The target was prefoldin subunit 3 from Pneumocystis.

Target sequence: MKSKEAPLNQKGIPTAPFVDKIEDYVTSQEQVEPTLRQFQKLIAKYRFMEISFQRHTAGLLEKIPEMDKTLQMLRFLESKKENKEPFETYFELDDTLYAKAVIPPTNKADIWLGVKANVMIEYPIPEAIEFLLSKLASAKESLKQYEEDLEFVRENITTLEVNIARIYNWVYLIYNIKKKANMNNRM

Starting minibinder sequence: SDDDDPNVLRLKILFMDGNPYLLVVRGKTPLAFPFDIAGDELGPVSRATYRRLVAELAKMRVVKA

Predicted complex (target, then binder):
Amino acid sequence: MKSKEAPLNQKGIPTAPFVDKIEDYVTSQEQVEPTLRQFQKLIAKYRFMEISFQRHTAGLLEKIPEMDKTLQMLRFLESKKENKEPFETYFELDDTLYAKAVIPPTNKADIWLGVKANVMIEYPIPEAIEFLLSKLASAKESLKQYEEDLEFVRENITTLEVNIARIYNWVYLIYNIKKKANMNNRM
Amino acid sequence: SDDDDPNVLRLKILFMDGNPYLLVVRGKTPLAFPFDIAGDELGPVSRATYRRLVAELAKMRVVKA
């Protein structure tokens, strides 16, 4: 019989079997080679998942700071609107020449969301803040989930590598001991 | 498009090199300001940055939420 299917965690990622006693998991010499092949296939599957989770994590780590900074800008604009304060800033026309800009409080902003290339969406500022808070919370939760999945996958790879090494050691030791005992009994 | 109305002041948030910029647009003349994360004040951008932002803005169109 093949080794039984690896149980899945709640996210559908296979759980590597950890074996305290090799004897409980591999009961005969004929089970050794199929079991090792199954563990190596699981490791390959985990390595593929690891790459996928790393890519998703990298994407989120890039986007989360962008959303945070955008939210900071929107809260600045909201505070100016709430206090009915225009804000002033300077634009550099040349090395020593600046133009003054006085921006009245406004209640709308166009925001590039990245959903469709070269498309901005106009929002009332309070709605933009609400949207970005929701999107940011979702992105942070996804990041947490991918990081947990990465840790899980890496722990299971390590468990399988240890199991493989223990199976090789057990087979080598038991086979040689048994062979030596059988030679002694033939006397 | 509504972005071209010379009587409407619009605020736009545009990303370049992973950094958001606030642009204030009236007609076709934007002002671009980097956000100062350490404070509540907006600061001016260099002319080279402004020209790049104008080029990126020219590629954009706006839809309403």
């Amino acid at each position: 019989m093949k080794s039984k299917e690896a149980p899945l965690n709640q996210k559908g990622i296979p759980t590597a079997p950890f074996v305290d006693k090799i004897e409980d998991y591999v009961t005969s010499q004929e089970q050794v080679e199929p079991t090792l092949r199954q563990f190596q296939k699981l490791i390959a599957k985990y390595r593929f998942m690891e790459i996928s989770f790393q890519r998703h994590t990298a994407g989120l780590l890039e986007k989360i700071p962008e959303m945070d900074k955008t939210l900071q800008m929107l809260r600045f604009l909201e505070s100016k609107k709430e206090n009915k304060e225009p804000f002033e800033t300077y634009f550099e026309l040349d090395d020593t020449l600046y133009a003054k800009a006085v921006i009245p409080p406004t209640n709308k902003a166009d925001i590039w969301l990245g959903v469709k290339a070269n498309v901005m969406i106009e929002y009332p500022i309070p709605e933009a803040i609400e949207f970005l808070l929701s999107k940011l919370a979702s992105a942070k939760e996804s990041l947490k989930q991918y990081e947990e999945d990465l840790e899980f996958v890496r722990e299971n790879i390590t468990t399988l590598e240890v199991n493989i090494a223990r199976i090789y050691n057990w087979v080598y030791l038991i086979y040689n001991i048994k062979k030596k005992a059988n030679m002694n009994n033939r006397m | 498009s509504d972005d071209d109305d010379p009587n409407v002041l619009r605020l736009k948030i545009l990303f370049m090199d992973g950094n958001p910029y606030l642009l204030v647009v009236r007609g076709k003349t934007p002002l671009a300001f980097p956000f100062d994360i350490a404070g509540d004040e907006l600061g001016p951008v260099s002319r080279a940055t402004y020209r790049r932002l104008v080029a990126e803005l020219a590629k954009m169109r706006v839809v309403k939420a």

All structures and changes in binding were predicted computationally, not measured in the laboratory.

The first mutant, with binder substitutions F15V and M60I, ranked about level with the starting design, which remained the running best. Valine kept the phenylalanine's contact with target E66 but exchanged T70 and W112 for L113, while isoleucine added target V119 to the methionine's partners. These gains and losses may have cancelled out.

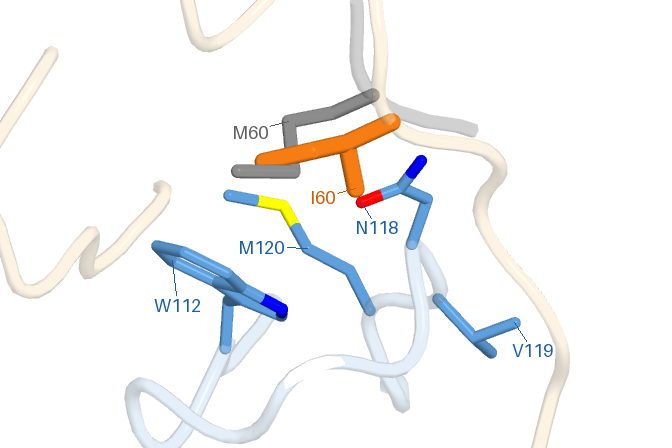
M60I beside target W112, N118, V119 and M120, with the old side chain gray, the new one orange and target residues blue. Each close-up shows one of several predicted models, with close polar atoms joined by dashes; the discussion ignores those that don't recur across predictions.

Combining L11R, P44F and R47N gave a mutant that ranked lower and could not be placed reliably on the target. Binder L11 had rested against target L77, T106 and A109, a largely nonpolar site probably ill suited to a charge. The other substitutions may have contributed, since P44 had lain against target Y90 and R47 had grazed E92 and L93.

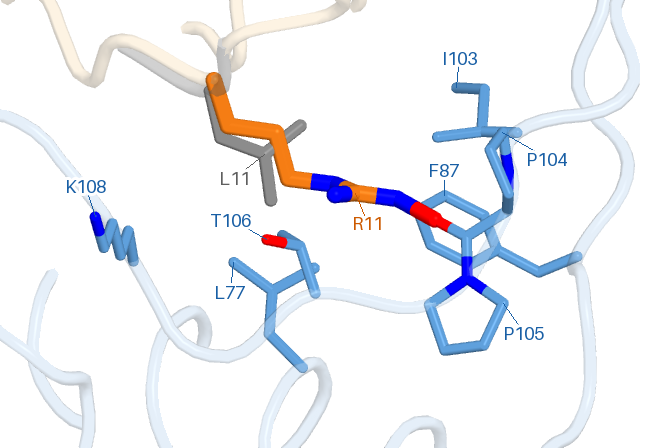
L11R among target residues including L77, F87, I103 and T106.

The F15I, D40N and V45Q mutant outperformed the start in silico and became the running best. In the binder's first strand, I15 retained only target E66, and neither N40 nor Q45 made a lasting contact. Elsewhere, binder E41 gained a hydrogen bond to target T89 and binder R47 a salt bridge with E92. These polar interactions may have outweighed some lost packing, although no single substitution could be credited.

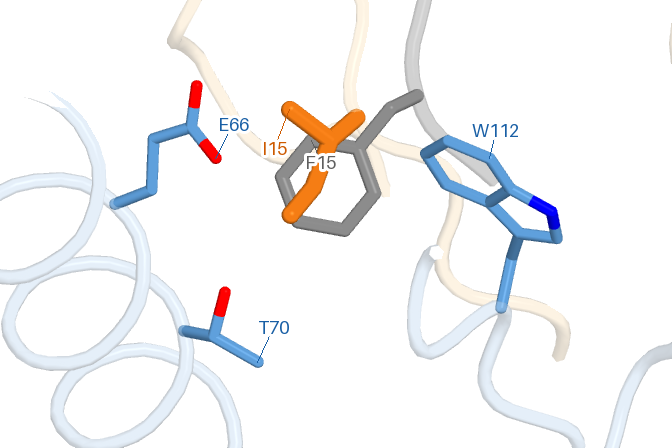
F15I with target E66, T70 and W112.

With I13M, E41Y and V62T, the modelled interface deteriorated sharply. Methionine preserved the isoleucine's packing against target M73, L74 and I111, and threonine still touched target D110. Tyrosine gave up the hydrogen bond to target T89 but added packing against Y90. Such modest differences did not explain so large a decline.

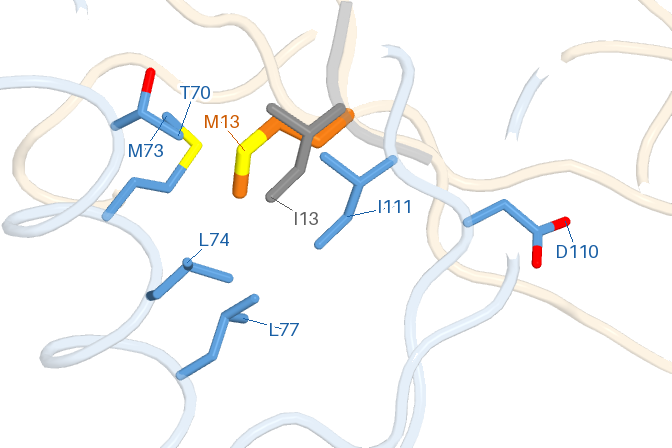
I13M amid target residues including M73, L74 and I111.

The mutant carrying R10K, L11R and M60Y was expected to be a much weaker binder. Position 10 lost its salt bridges with target D110 and E122, and binder K12 lost its own with D110. R11 left the nonpolar site at target L77 and bonded to the backbone of W112 instead of D110, suggesting that the first strand had slipped. Y60 meanwhile exchanged target W112 for V119.

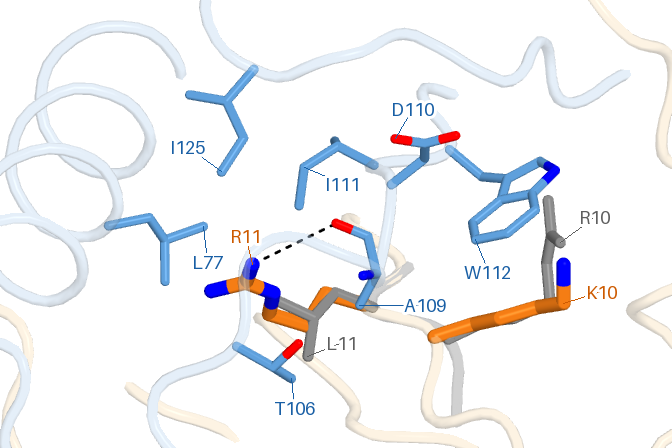
L11R and R10K near target L77, T106, A109, D110 and W112.

Together, I13L and L14M underperformed the running best in silico. Leucine kept the contacts of I13 and added target T70, while position 14 moved from target M120 to W112. The contacts offered no clear cause, showing that additional packing need not improve a prediction.

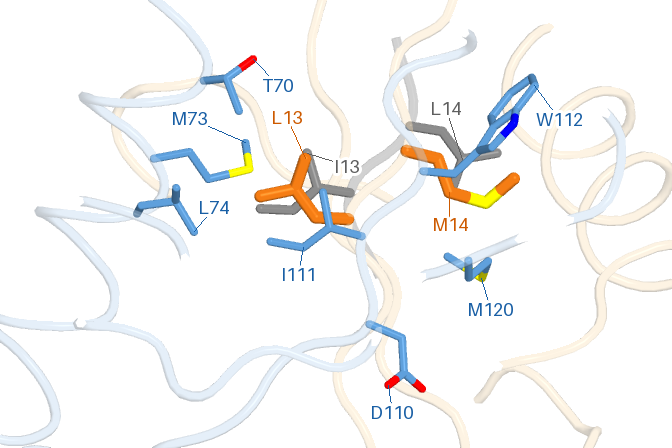
I13L and L14M with target residues including T70, M73, L74, W112 and M120.

The N19Q and P20L mutant ranked far lower, and its binding mode was uncertain. In the binder's second strand, N19 had hydrogen-bonded to target K69, and P20 had sat against K69, T70 and M73. Longer side chains, or the loss of proline's backbone constraint, may have spoiled the fit to this target helix.

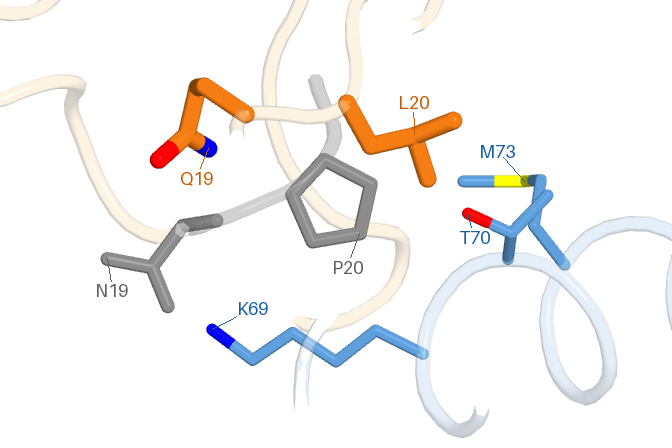
P20L and N19Q beside target K69, T70 and M73.

P30I and G43Q improved the modelled interface, and both were carried forward. Position 30 had no persistent partner before or after. At loop position 43, where glycine had made no stable contact, glutamine formed a backbone hydrogen bond to target T89, perhaps because it restricted the loop's flexibility. Binder L9 and L31 also regained target P104 and F91, respectively, although binder N19 and E41 lost their hydrogen bonds to target K69 and T89. The two substitutions' contributions could not be separated.

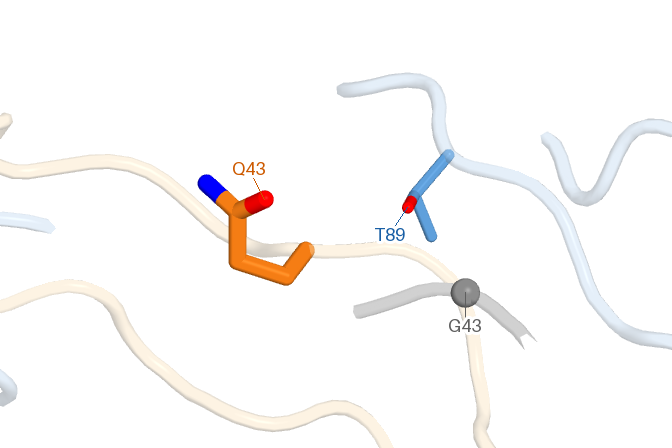
G43Q and target T89, with the old binder laid onto the new pose.

On this background, L14M, L42P and V63I ranked lower. M14 added target M120, and I63 added target I121 while keeping its backbone bonds. However, L42 had packed against target F76 and F87, whereas proline only brushed T89. Losing these aromatic partners may have contributed in this combination.

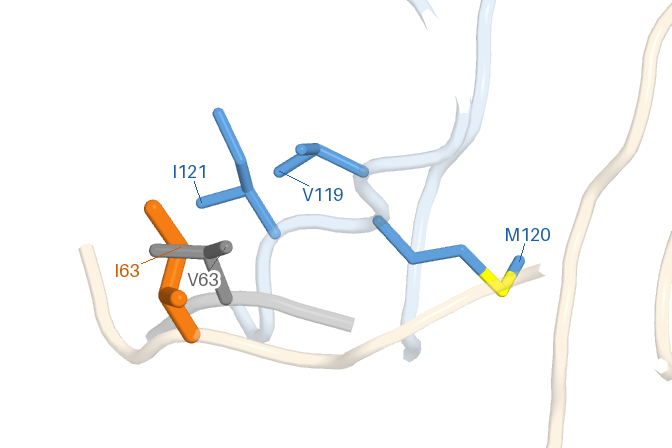
V63I with target V119, M120 and I121.

Introducing I13Q, V24W and F35Y produced a mutant expected to be a far weaker binder, with no dependable placement on the target. Binder I13 had lain against target M73 and L74, V24 against I103, and F35 against Q72, M73 and F76. An amide or hydroxyl would probably be costly to bury on this mostly hydrophobic surface, and tryptophan may have been too large for the valine's space.

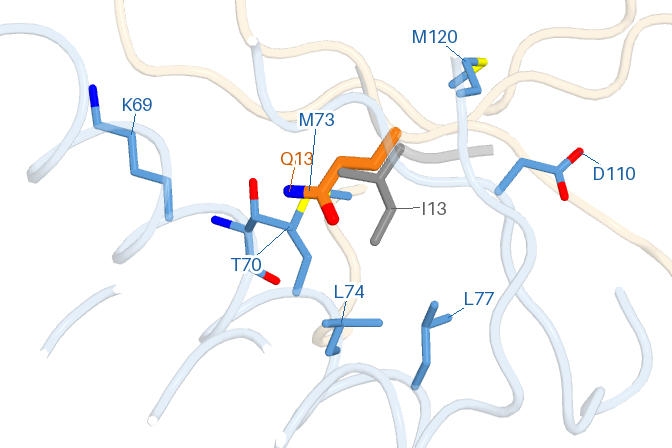
I13Q laid onto the earlier design's pose, near target residues including T70, M73, L74 and L77.

When M16K accompanied L42P and V63I, the mutant underperformed heavily in silico. Here proline retained target F76 and F87, I63 again reached target I121, and neither residue at position 16 engaged the target consistently. Backbone hydrogen bonds from binder I37, Q43 and Q45 to target Q72, T89 and Y90 disappeared, suggesting an indirect disturbance of these binder loops.

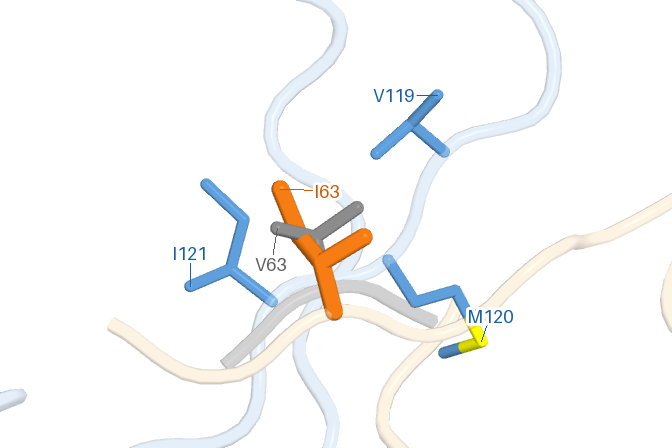
V63I beside target V119, M120 and I121.

The G39R, L42P and V63I mutant ranked higher and became the running best. Loop position 39 had no regular target partner as either glycine or arginine. P42 kept target F76 and F87, I63 extended the fifth strand's packing to target I121, and binder Q45 gained a backbone bond with target E92, although binder P20, F33 and F35 each lost some packing. Since L42P and V63I had also appeared in two lower-ranked mutants, the accompanying substitution seemed decisive, with R39 perhaps acting through the shape of its loop.

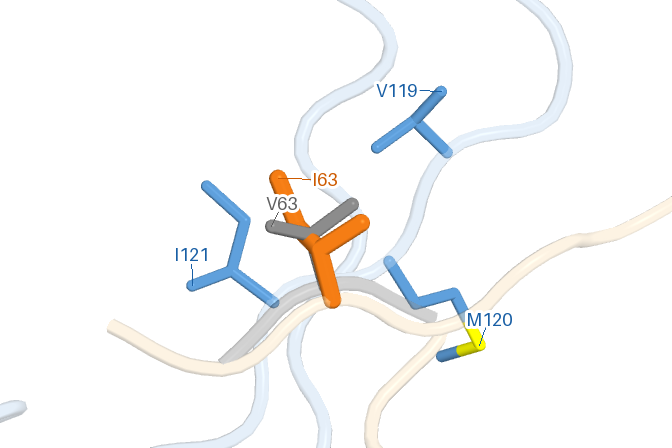
V63I and the target residues V119, M120 and I121.

After K12E and P44M, the modelled interface deteriorated markedly. The charge reversal replaced a salt bridge to target D110 with two negative charges in close proximity, a likely source of repulsion. M44 kept target Y90 and added Y98, but binder R61 lost its backbone bonds to target N118 and M120, suggesting that the disruption had spread to the fifth strand.

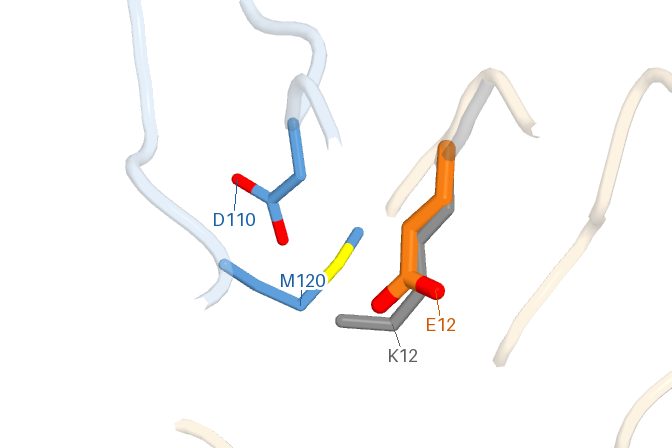
K12E with target D110 and M120.

The L31F and R61W mutant was expected to be a weaker binder. Phenylalanine met target F91 just as leucine had. Tryptophan, by contrast, made no sustained contact where arginine had paired with the backbone of target N118 and M120. The bulky ring may have displaced this end of the fifth strand.

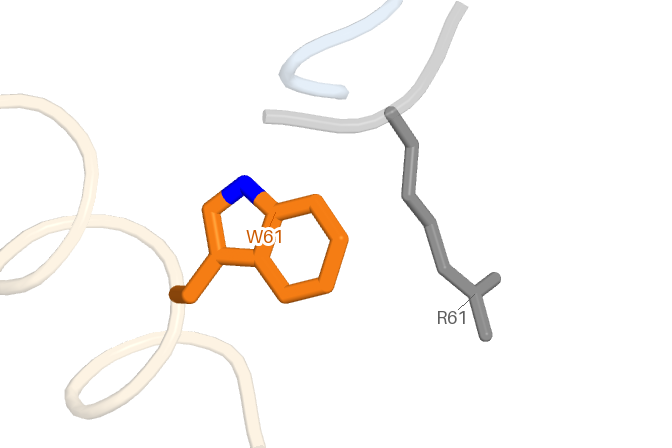
R61W with the old binder laid onto the new pose and no target residue close enough to be drawn.

With I13Q, M60Y and A65D, the mutant ranked far lower, and its position on the target could not be predicted with confidence. Glutamine again replaced a nonpolar side chain facing target M73 and L74, a plausible liability in both mutants that carried it. It was never tested alone, however, and here the other substitutions also affected the interface: M60 had rested on target W112, N118 and M120, and A65 had touched Y123 and bonded to the backbone of E122, whose charge might repel an aspartate.

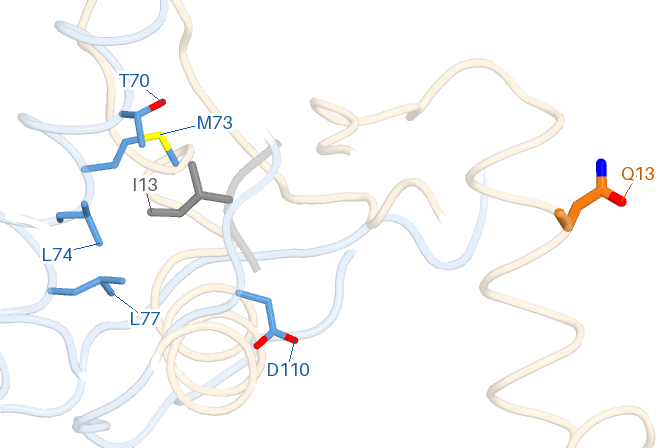
I13Q laid onto the earlier design's pose, with target T70, M73, L74, L77 and D110.

The best design overall carried F15I, P30I, G39R, D40N, L42P, G43Q, V45Q and V63I. It ranked far higher than the start, and its interface was predicted with confidence.

Final minibinder sequence: SDDDDPNVLRLKILIMDGNPYLLVVRGKTILAFPFDIARNEPQPQSRATYRRLVAELAKMRVIKA

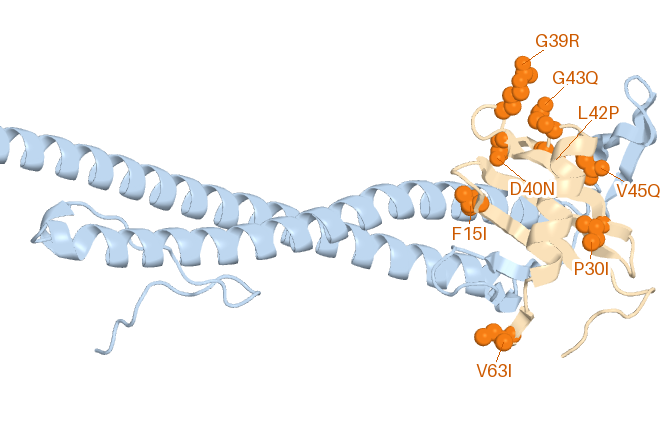
The final complex, with the target pale blue, the binder pale orange and the side chains that differ from the start shown as orange spheres.

Taken together, the predictions favored a binder that paired its backbone with the target in three places: positions 11 and 13 with target D110 and W112, positions 61, 63 and 65 with target N118, M120 and E122, and position 45 with target Y90 and E92. They favored keeping nonpolar side chains against the surface formed by target M73, L74, F76, L77 and F87, namely leucine at binder positions 11 and 22, isoleucine at 13, phenylalanine at 35 and leucine or, depending on context, proline at 42. Basic residues at binder positions 10 and 12 complemented target D110 and E122, a branched aliphatic residue at 63 lay against target V119, and glutamines at 43 and 45 suited the loop beside target T89 to E92.

The substitutions to avoid, all inferred from combined mutants, were those placing charged or polar groups at binder positions 11 and 13, an acid at 12, or larger side chains at 19, 20, 24 and 61. Even leucine and methionine at position 13 appeared only in lower-ranked mutants, so the predictions favored retaining isoleucine there.